Q: What surface of the target does this antibody cover?

A: The target is a bacterial HicA family toxin from a type II toxin-antitoxin system. The antibody covers its C-terminal helix and tail, plus a neighbouring loop and helix near the N terminus. The structures and binding effects described here may be plausible, but all are computed, not measured.

Q: Here is the target: MRRNQLDWRLDDLKAIARALGIDWDQDGTSHCVFRQPGKNHVTVPGKRPIKPRYVRDFLALVDAVKGE

And the starting antibody: VH: QVQLPESGPRLVKPSETLSLTCSVSGESITNKDYSWTWIRQHPGKGLEWIGNIYYSGRANYSPSLKTRLTISIDTSKNQFYLRLNSATAADTAVYYCARFWQSLVEKLFIPIEKDVWGQGTTVTVSS VL: DIVMTQSPLSLPVTPGEPASISCRSSQSLLLAPDLTLLDWYLQKPGQSPQLLIYLASRRASGVPDRFSGSGSGTYFTLKISRVEAEDVGVYYCMQDLQAPYTFGQGTKVEIK

The two are predicted to dock like this:
Amino acid sequence: MRRNQLDWRLDDLKAIARALGIDWDQDGTSHCVFRQPGKNHVTVPGKRPIKPRYVRDFLALVDAVKGE
Amino acid sequence: QVQLPESGPRLVKPSETLSLTCSVSGESITNKDYSWTWIRQHPGKGLEWIGNIYYSGRANYSPSLKTRLTISIDTSKNQFYLRLNSATAADTAVYYCARFWQSLVEKLFIPIEKDVWGQGTTVTVSS
Amino acid sequence: DIVMTQSPLSLPVTPGEPASISCRSSQSLLLAPDLTLLDWYLQKPGQSPQLLIYLASRRASGVPDRFSGSGSGTYFTLKISRVEAEDVGVYYCMQDLQAPYTFGQGTKVEIK
Repeated sequence: MRRNQLDWRLDDLKAIARALGIDWDQDGTSHCVFRQPGKNHVTVPGKRPIKPRYVRDFLALVDAVKGE
Repeated sequence: QVQLPESGPRLVKPSETLSLTCSVSGESITNKDYSWTWIRQHPGKGLEWIGNIYYSGRANYSPSLKTRLTISIDTSKNQFYLRLNSATAADTAVYYCARFWQSLVEKLFIPIEKDVWGQGTTVTVSS
Repeated sequence: DIVMTQSPLSLPVTPGEPASISCRSSQSLLLAPDLTLLDWYLQKPGQSPQLLIYLASRRASGVPDRFSGSGSGTYFTLKISRVEAEDVGVYYCMQDLQAPYTFGQGTKVEIK
């Protein structure tokens, strides 16, 4: 089975969010919550690299925002 | 099997409106994973993106054409449209409609299939 | 607008030989790690274009593995390890980062 490793950081997610007007909040903790009105929140732990499932969850929010 | 035939007049007089229809068959135009795109190719030249539209009706336009261009969608007919006002000889081209993958989740995490393109229709703008 | 510049514009080849086409963008196409929004298309004679490579290096389903893409940032390469007669046509790179989406000028690959 081939492992699919990604090397993403929270800063990568934040840069994309900023470009699309997606709000986020990181209350000095080890996680970041991304929010868009009318969509479920996406919570991402800050440990690098960001695990693929959190990248997937974040990109699903991005896809939803782009299609609107 | 998904197909995207283009249709509309092949000869357009200068100053008139160039209007084309892309009829989508084998799939619903409401699929959120795609964008619905118009591309043209001038004689002997390369490809030029004209614009696209999402199932929601949100459209993006090439800045060079934006003042004359409208792209629209009718989900009940499973069609999307190109309307280019004030046509000139410079608009003579082969026009393609295409279904493009827009989902970043799919592109990153699963293999995607080739895009689907119409066969292209030649539109000549001439007296 | 992001300008895409291809080289060479004409590439005569002998079947069985390798081929290499380059594409340069006027700005970085890197959105995030593993998200380099550069596609390659082939338009065979008399046909509509077809996707070969997306995300700079990934083959679309059904594309032979003699085709490979590489690069990140602003410089990209499409390679054909052993050209076959069916590979003739015009190859285009396209940036998929931001509208207006833009193509390179095309590279015509033909048998010499």

Numbering is sequential along each chain, with HC for heavy and LC for light. What happens with HC F to T at position 100 and HC L to F at position 104?

A: In CDR-H3, F100 has no lasting target contact, while L104 rests on target L59 and hydrogen-bonds to D63 through its backbone. The mutant ranks lower. F104 adds target V62 and K66, but LC L35 loses L59. F100 may support the loop, though neither substitution is isolated.

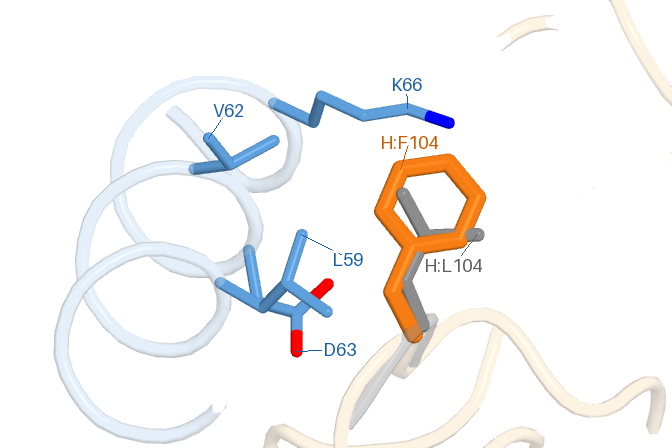
HC L to F at position 104 near target L59, V62, D63 and K66, with the old side chain gray, the new orange and target residues blue. Each close-up shows one of several predicted models, with close polar atoms joined by dashes; a bond that most other predictions lack is treated as absent in the text.

Q: And HC S to T at position 56?

A: S56, in CDR-H2, hydrogen-bonds to the backbone of target G67. Predicted affinity is about the same. Threonine keeps the hydroxyl and the bond, and its methyl apparently adds little. S56 stays.

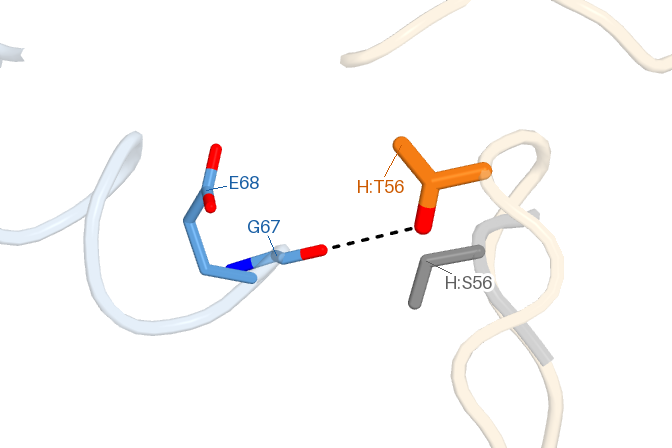
HC S to T at position 56, beside target G67 and E68.

Q: What about LC D to S at position 96?

A: This CDR-L3 aspartate does not engage the target. The mutant ranks about level and is not kept. Serine makes no contact either, so the charge seems unimportant.

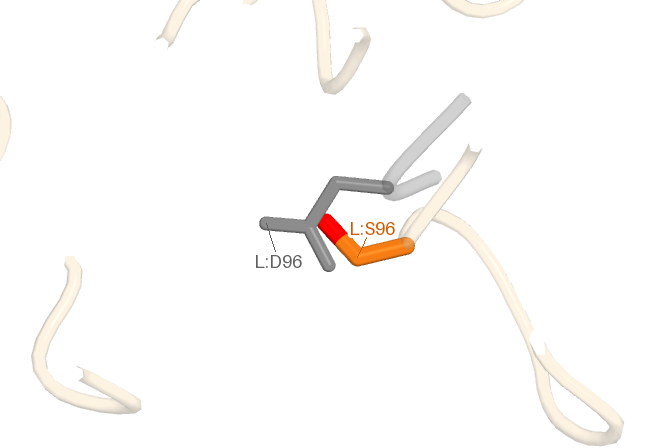
LC D to S at position 96, with no target residue close enough to draw.

Q: HC Y to I at position 55, with LC L to A at position 35?

A: Y55 has no regular contact, while L35, in CDR-L1, lies against target W8 and L59. There is a large predicted loss. Alanine only grazes W8, and HC L108 shifts from target L6 to W8. Lost hydrophobic packing is a likely cause, though I55 may contribute.

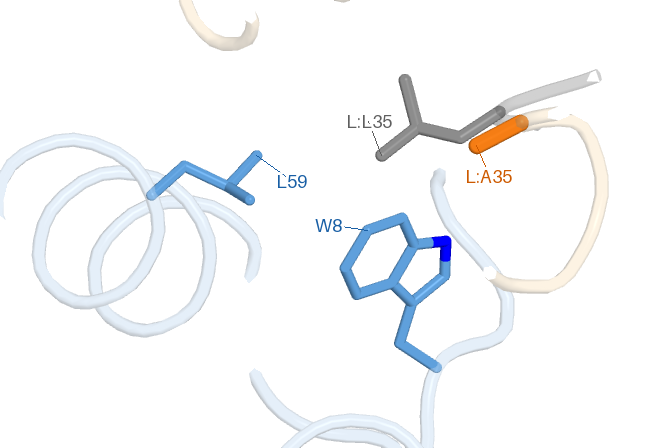
LC L to A at position 35, near target W8 and L59.

Q: HC F to L at position 109?

A: F109, in CDR-H3, nestles among target L6, P52, V55 and R56. The mutant is expected to be a much weaker binder. Its placement on the target is too uncertain to read contacts from. Leucine probably cannot fill the space as the flat ring does.

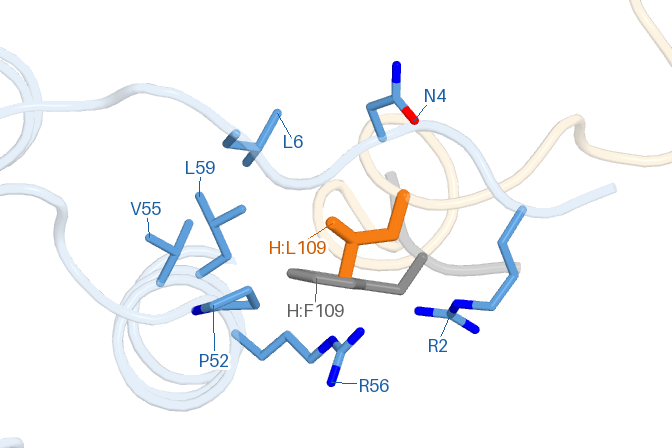
HC F to L at position 109, with target residues including L6, P52, V55 and R56.

Q: HC I to Q at position 110?

A: I110 forms no persistent target contact. Predicted affinity is higher, and this becomes the working design. Glutamine makes none here either, so contacts do not explain the gain. Removing a greasy side chain may suit the loop.

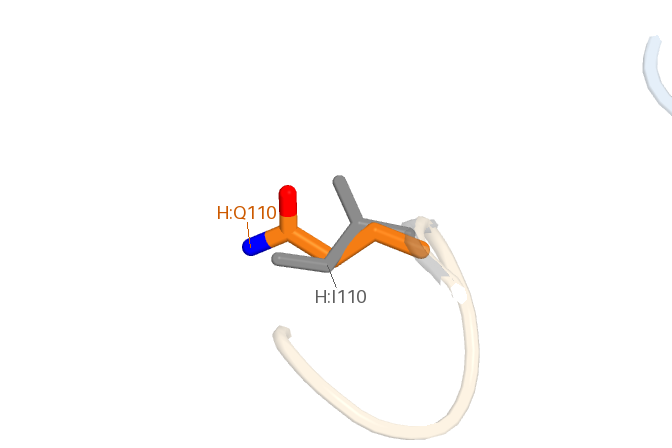
HC I to Q at position 110, with no target residue within drawing range.

Q: HC L to F at position 104, paired with LC L to Y at position 30?

A: L104 touches target L59 and D63, while L30 stays clear of the target. The pair brings a predicted gain, and both join the working design. F104 adds target V62 and K66, Y30 brushes D12, and HC Q102 gains a hydrogen bond to K66, although LC D34 loses L6. Broader coverage may help, but neither substitution can take sole credit.

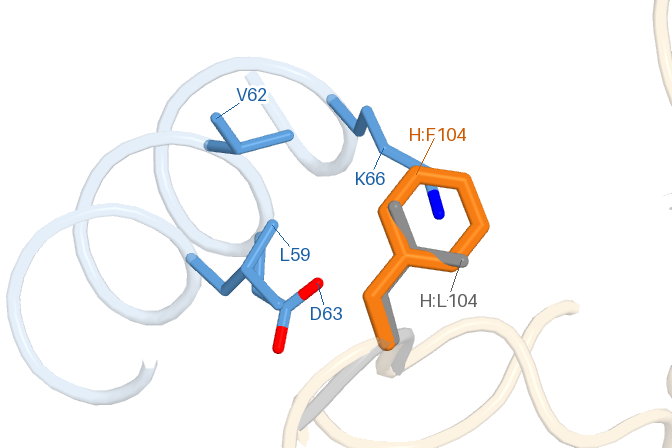
HC L to F at position 104, among target L59, V62, D63 and K66.

Q: HC E to K at position 106, with LC D to S at position 96?

A: Neither has a stable target contact. The mutant ranks higher, and both are carried forward. The new residues make no contact either, but HC Y54 now reaches target K66. Since S96 alone was neutral in the starting antibody, the charge reversal is the likelier cause, by a mechanism the contacts leave unclear.

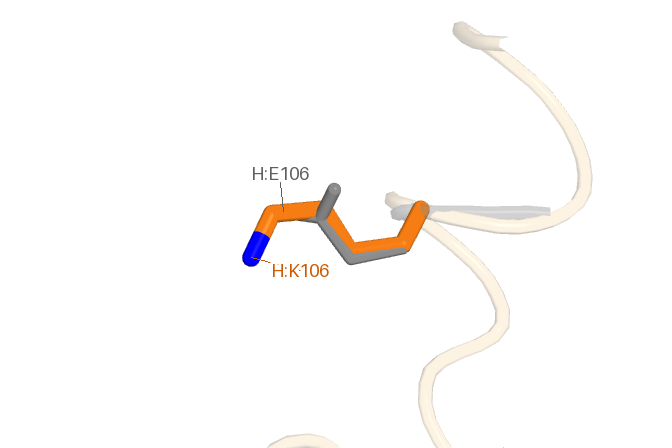
HC E to K at position 106, with no target residue near enough to show.

Q: HC Y to K at position 54, and HC F to S at position 104?

A: Y54 lies against target K66 and G67. F104 covers L59, V62 and K66 and bonds to D63. Predicted affinity is far lower. K54 gains a hydrogen bond to the K66 backbone and S104 another to D63, but 104 loses V62 and K66, and HC Q102 loses its bonds to K66. The new polar contacts seem a poor trade for the rings.

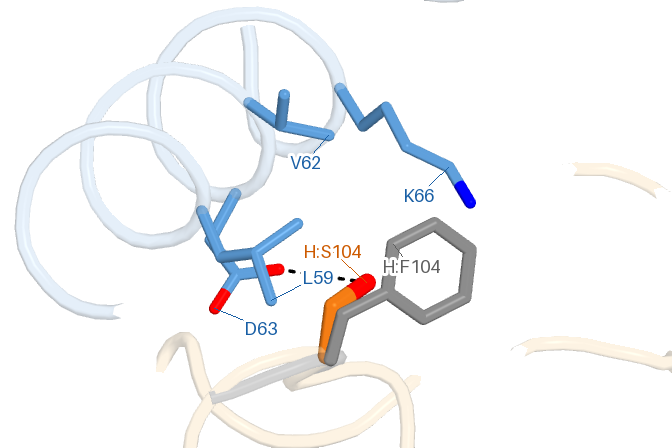
HC F to S at position 104, facing target L59, V62, D63 and K66.

Q: HC Q to S at position 110?

A: In the working design, the Q110 backbone hydrogen-bonds to target R2. The ranking is essentially unchanged, and Q110 stays. Serine loses that bond, suggesting it contributes little.

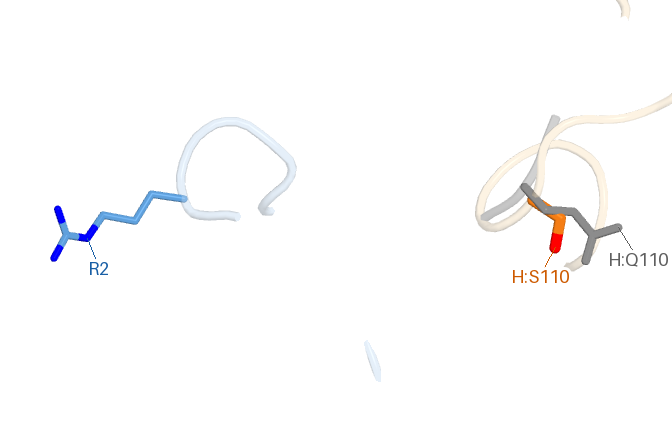
HC Q to S at position 110, near target R2.

Q: HC F to E at position 104, with LC L to V at position 31?

A: F104 spans target L59, V62 and K66, and L31 meets I16. The result is a large predicted loss. V31 still touches I16, and E104 forms a salt bridge with K66, but V62 is uncovered, HC Q102 loses a bond to K66, and LC P33 and L35 lose D12 and L59. Charge beside hydrophobic residues may be costly, as may shortening L31.

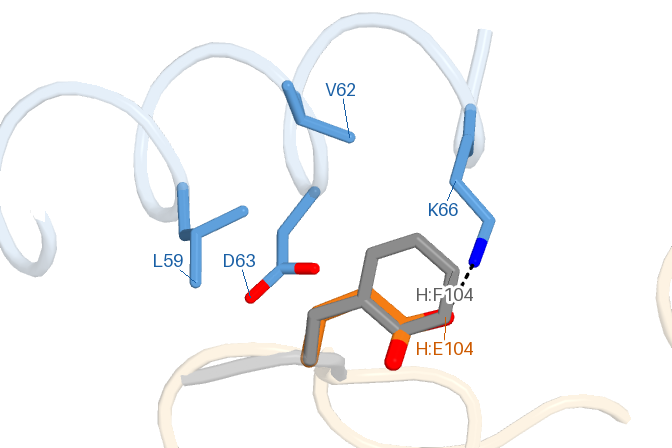
HC F to E at position 104, alongside target L59, V62, D63 and K66.

Q: HC V to L at position 105, and HC Q to G at position 110?

A: V105 touches target L59 and A60, with a backbone bond to D63, and Q110 bonds to R2. Predicted affinity holds about steady, and neither is kept. L105 adds R56 and HC L108 reaches W8 and L59, while G110 loses R2 and LC L35 loses L59. These shifts may cancel.

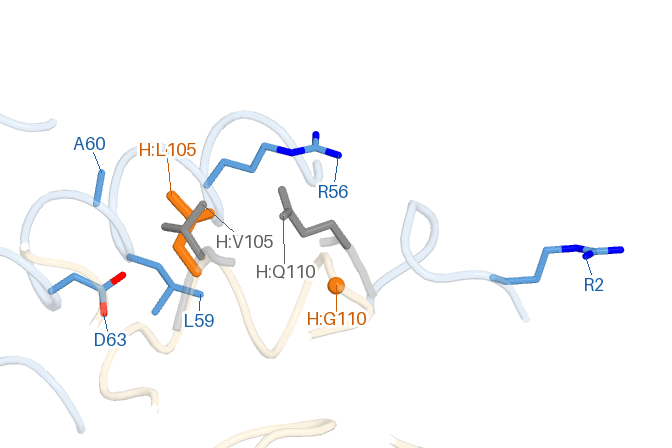
HC V to L at position 105 and Q to G at position 110, with target R2, R56, L59, A60 and D63.

Q: HC F to N at position 109, with LC A to V at position 32?

A: F109 sits against target L6, V55 and R56, and A32 against W8. The mutant ranks far lower. V32 adds D12 and I16, but N109 merely skims R56, and LC L35 loses L59. As with leucine, the missing ring is the likely problem, though V32 is not tested alone.

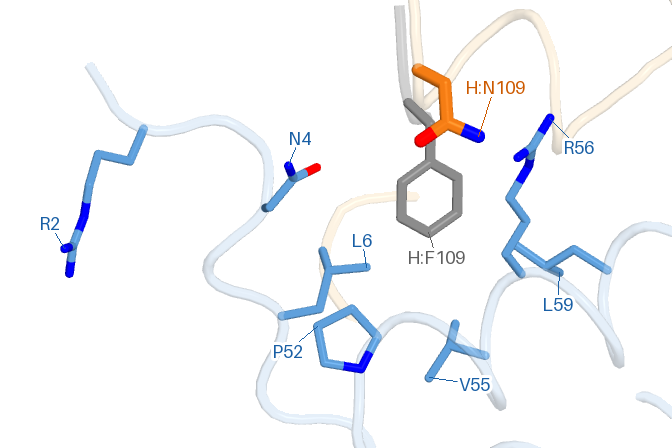
HC F to N at position 109, with target residues including L6, V55 and R56.

Q: LC P to V at position 33?

A: P33 touches target W8 and D12, and its backbone hydrogen-bonds to W8. A weaker binder is expected. Valine keeps the W8 contacts but loses D12. Proline's rigidity may also help shape CDR-L1.

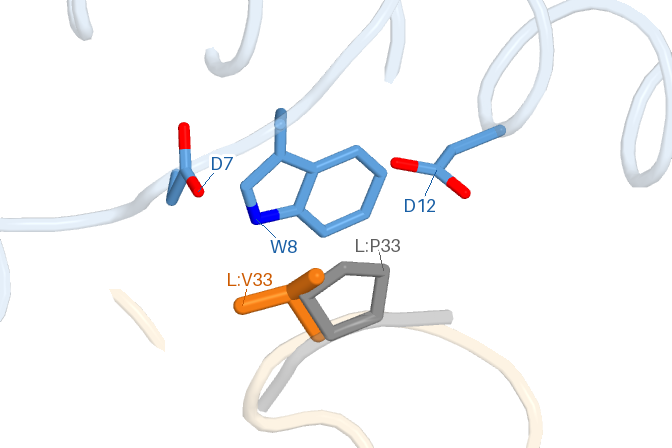
LC P to V at position 33, beside target D7, W8 and D12.

Q: HC F to W at position 104, and HC L to Q at position 108?

A: F104 covers target L59, V62 and K66, while the L108 backbone bonds to R2. Predicted affinity is much lower. W104 keeps the same partners, but Q108 trades R2 for L59, which LC L35 loses. Tryptophan may crowd the site, or glutamine may be too polar for it.

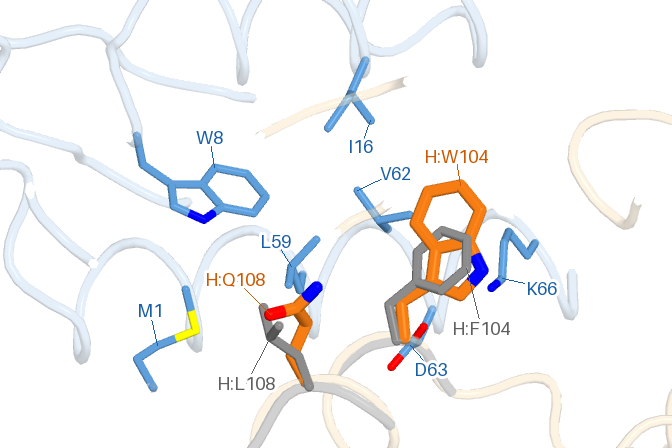
HC F to W at position 104 and L to Q at position 108, with target residues including W8, L59, V62 and K66.

Q: HC R to N at position 58, with HC S to R at position 103?

A: R58 bonds to the target K66 backbone and lies against E68, while S103 hydrogen-bonds to D63. The predicted loss is large, and no reliable bound arrangement emerges. Asparagine may be too short, or arginine too bulky.

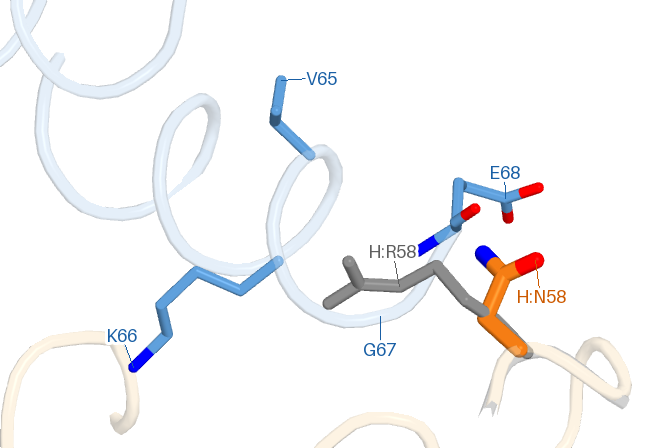
HC R to N at position 58, overlaid on the working design's pose, near target V65, K66, G67 and E68.

Q: HC F to L at position 104, with HC Q to G at position 110?

A: F104 contacts target L59, V62, D63 and K66, and Q110 bonds to R2. The mutant ranks about the same and is not adopted. L104 gives up V62 and K66, G110 loses R2, and HC Q102 loses a bond to K66, while HC F109 regains P52. Leucine therefore seems adequate here.

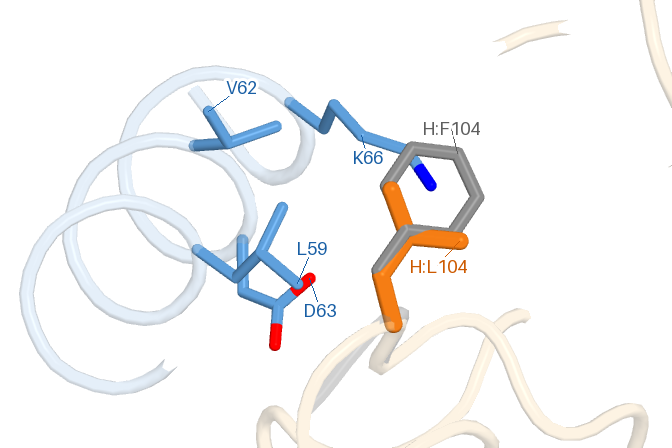
HC F to L at position 104, next to target L59, V62, D63 and K66.

Q: Which design is best overall?

A: The working design carrying HC F104, K106 and Q110 with LC Y30 and S96. It ranks far higher than the start, and its interface is confidently predicted.

Its sequence is: VH: QVQLPESGPRLVKPSETLSLTCSVSGESITNKDYSWTWIRQHPGKGLEWIGNIYYSGRANYSPSLKTRLTISIDTSKNQFYLRLNSATAADTAVYYCARFWQSFVKKLFQPIEKDVWGQGTTVTVSS VL: DIVMTQSPLSLPVTPGEPASISCRSSQSLYLAPDLTLLDWYLQKPGQSPQLLIYLASRRASGVPDRFSGSGSGTYFTLKISRVEAEDVGVYYCMQSLQAPYTFGQGTKVEIK

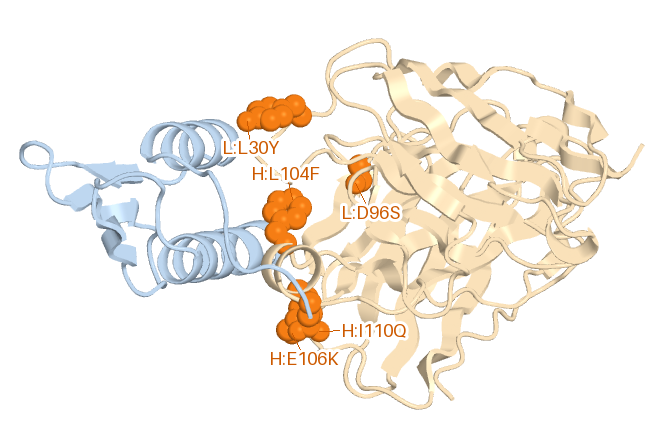
The final complex, with the target pale blue, the binder pale orange and side chains that differ from the start as orange spheres.

Q: What does this target want from a binder?

A: The predictions favor a hydrophobic centre, with phenylalanine at HC 109 against target L6, V55 and R56, phenylalanine or leucine at HC 104, and valine or leucine at HC 105, both over L59. Around target W8, they favor LC P33 and L35.

At the edge, they support serine or threonine at HC 56 for the target G67 backbone, and glutamine or serine over isoleucine at HC 110. Evidence from paired substitutions alone supports HC K106 and keeping HC Y54, R58, S103 and L108.

They disfavor shrinking the central side chains or making them polar. An extra hydrogen bond or salt bridge does not rescue the mutants that give up that packing.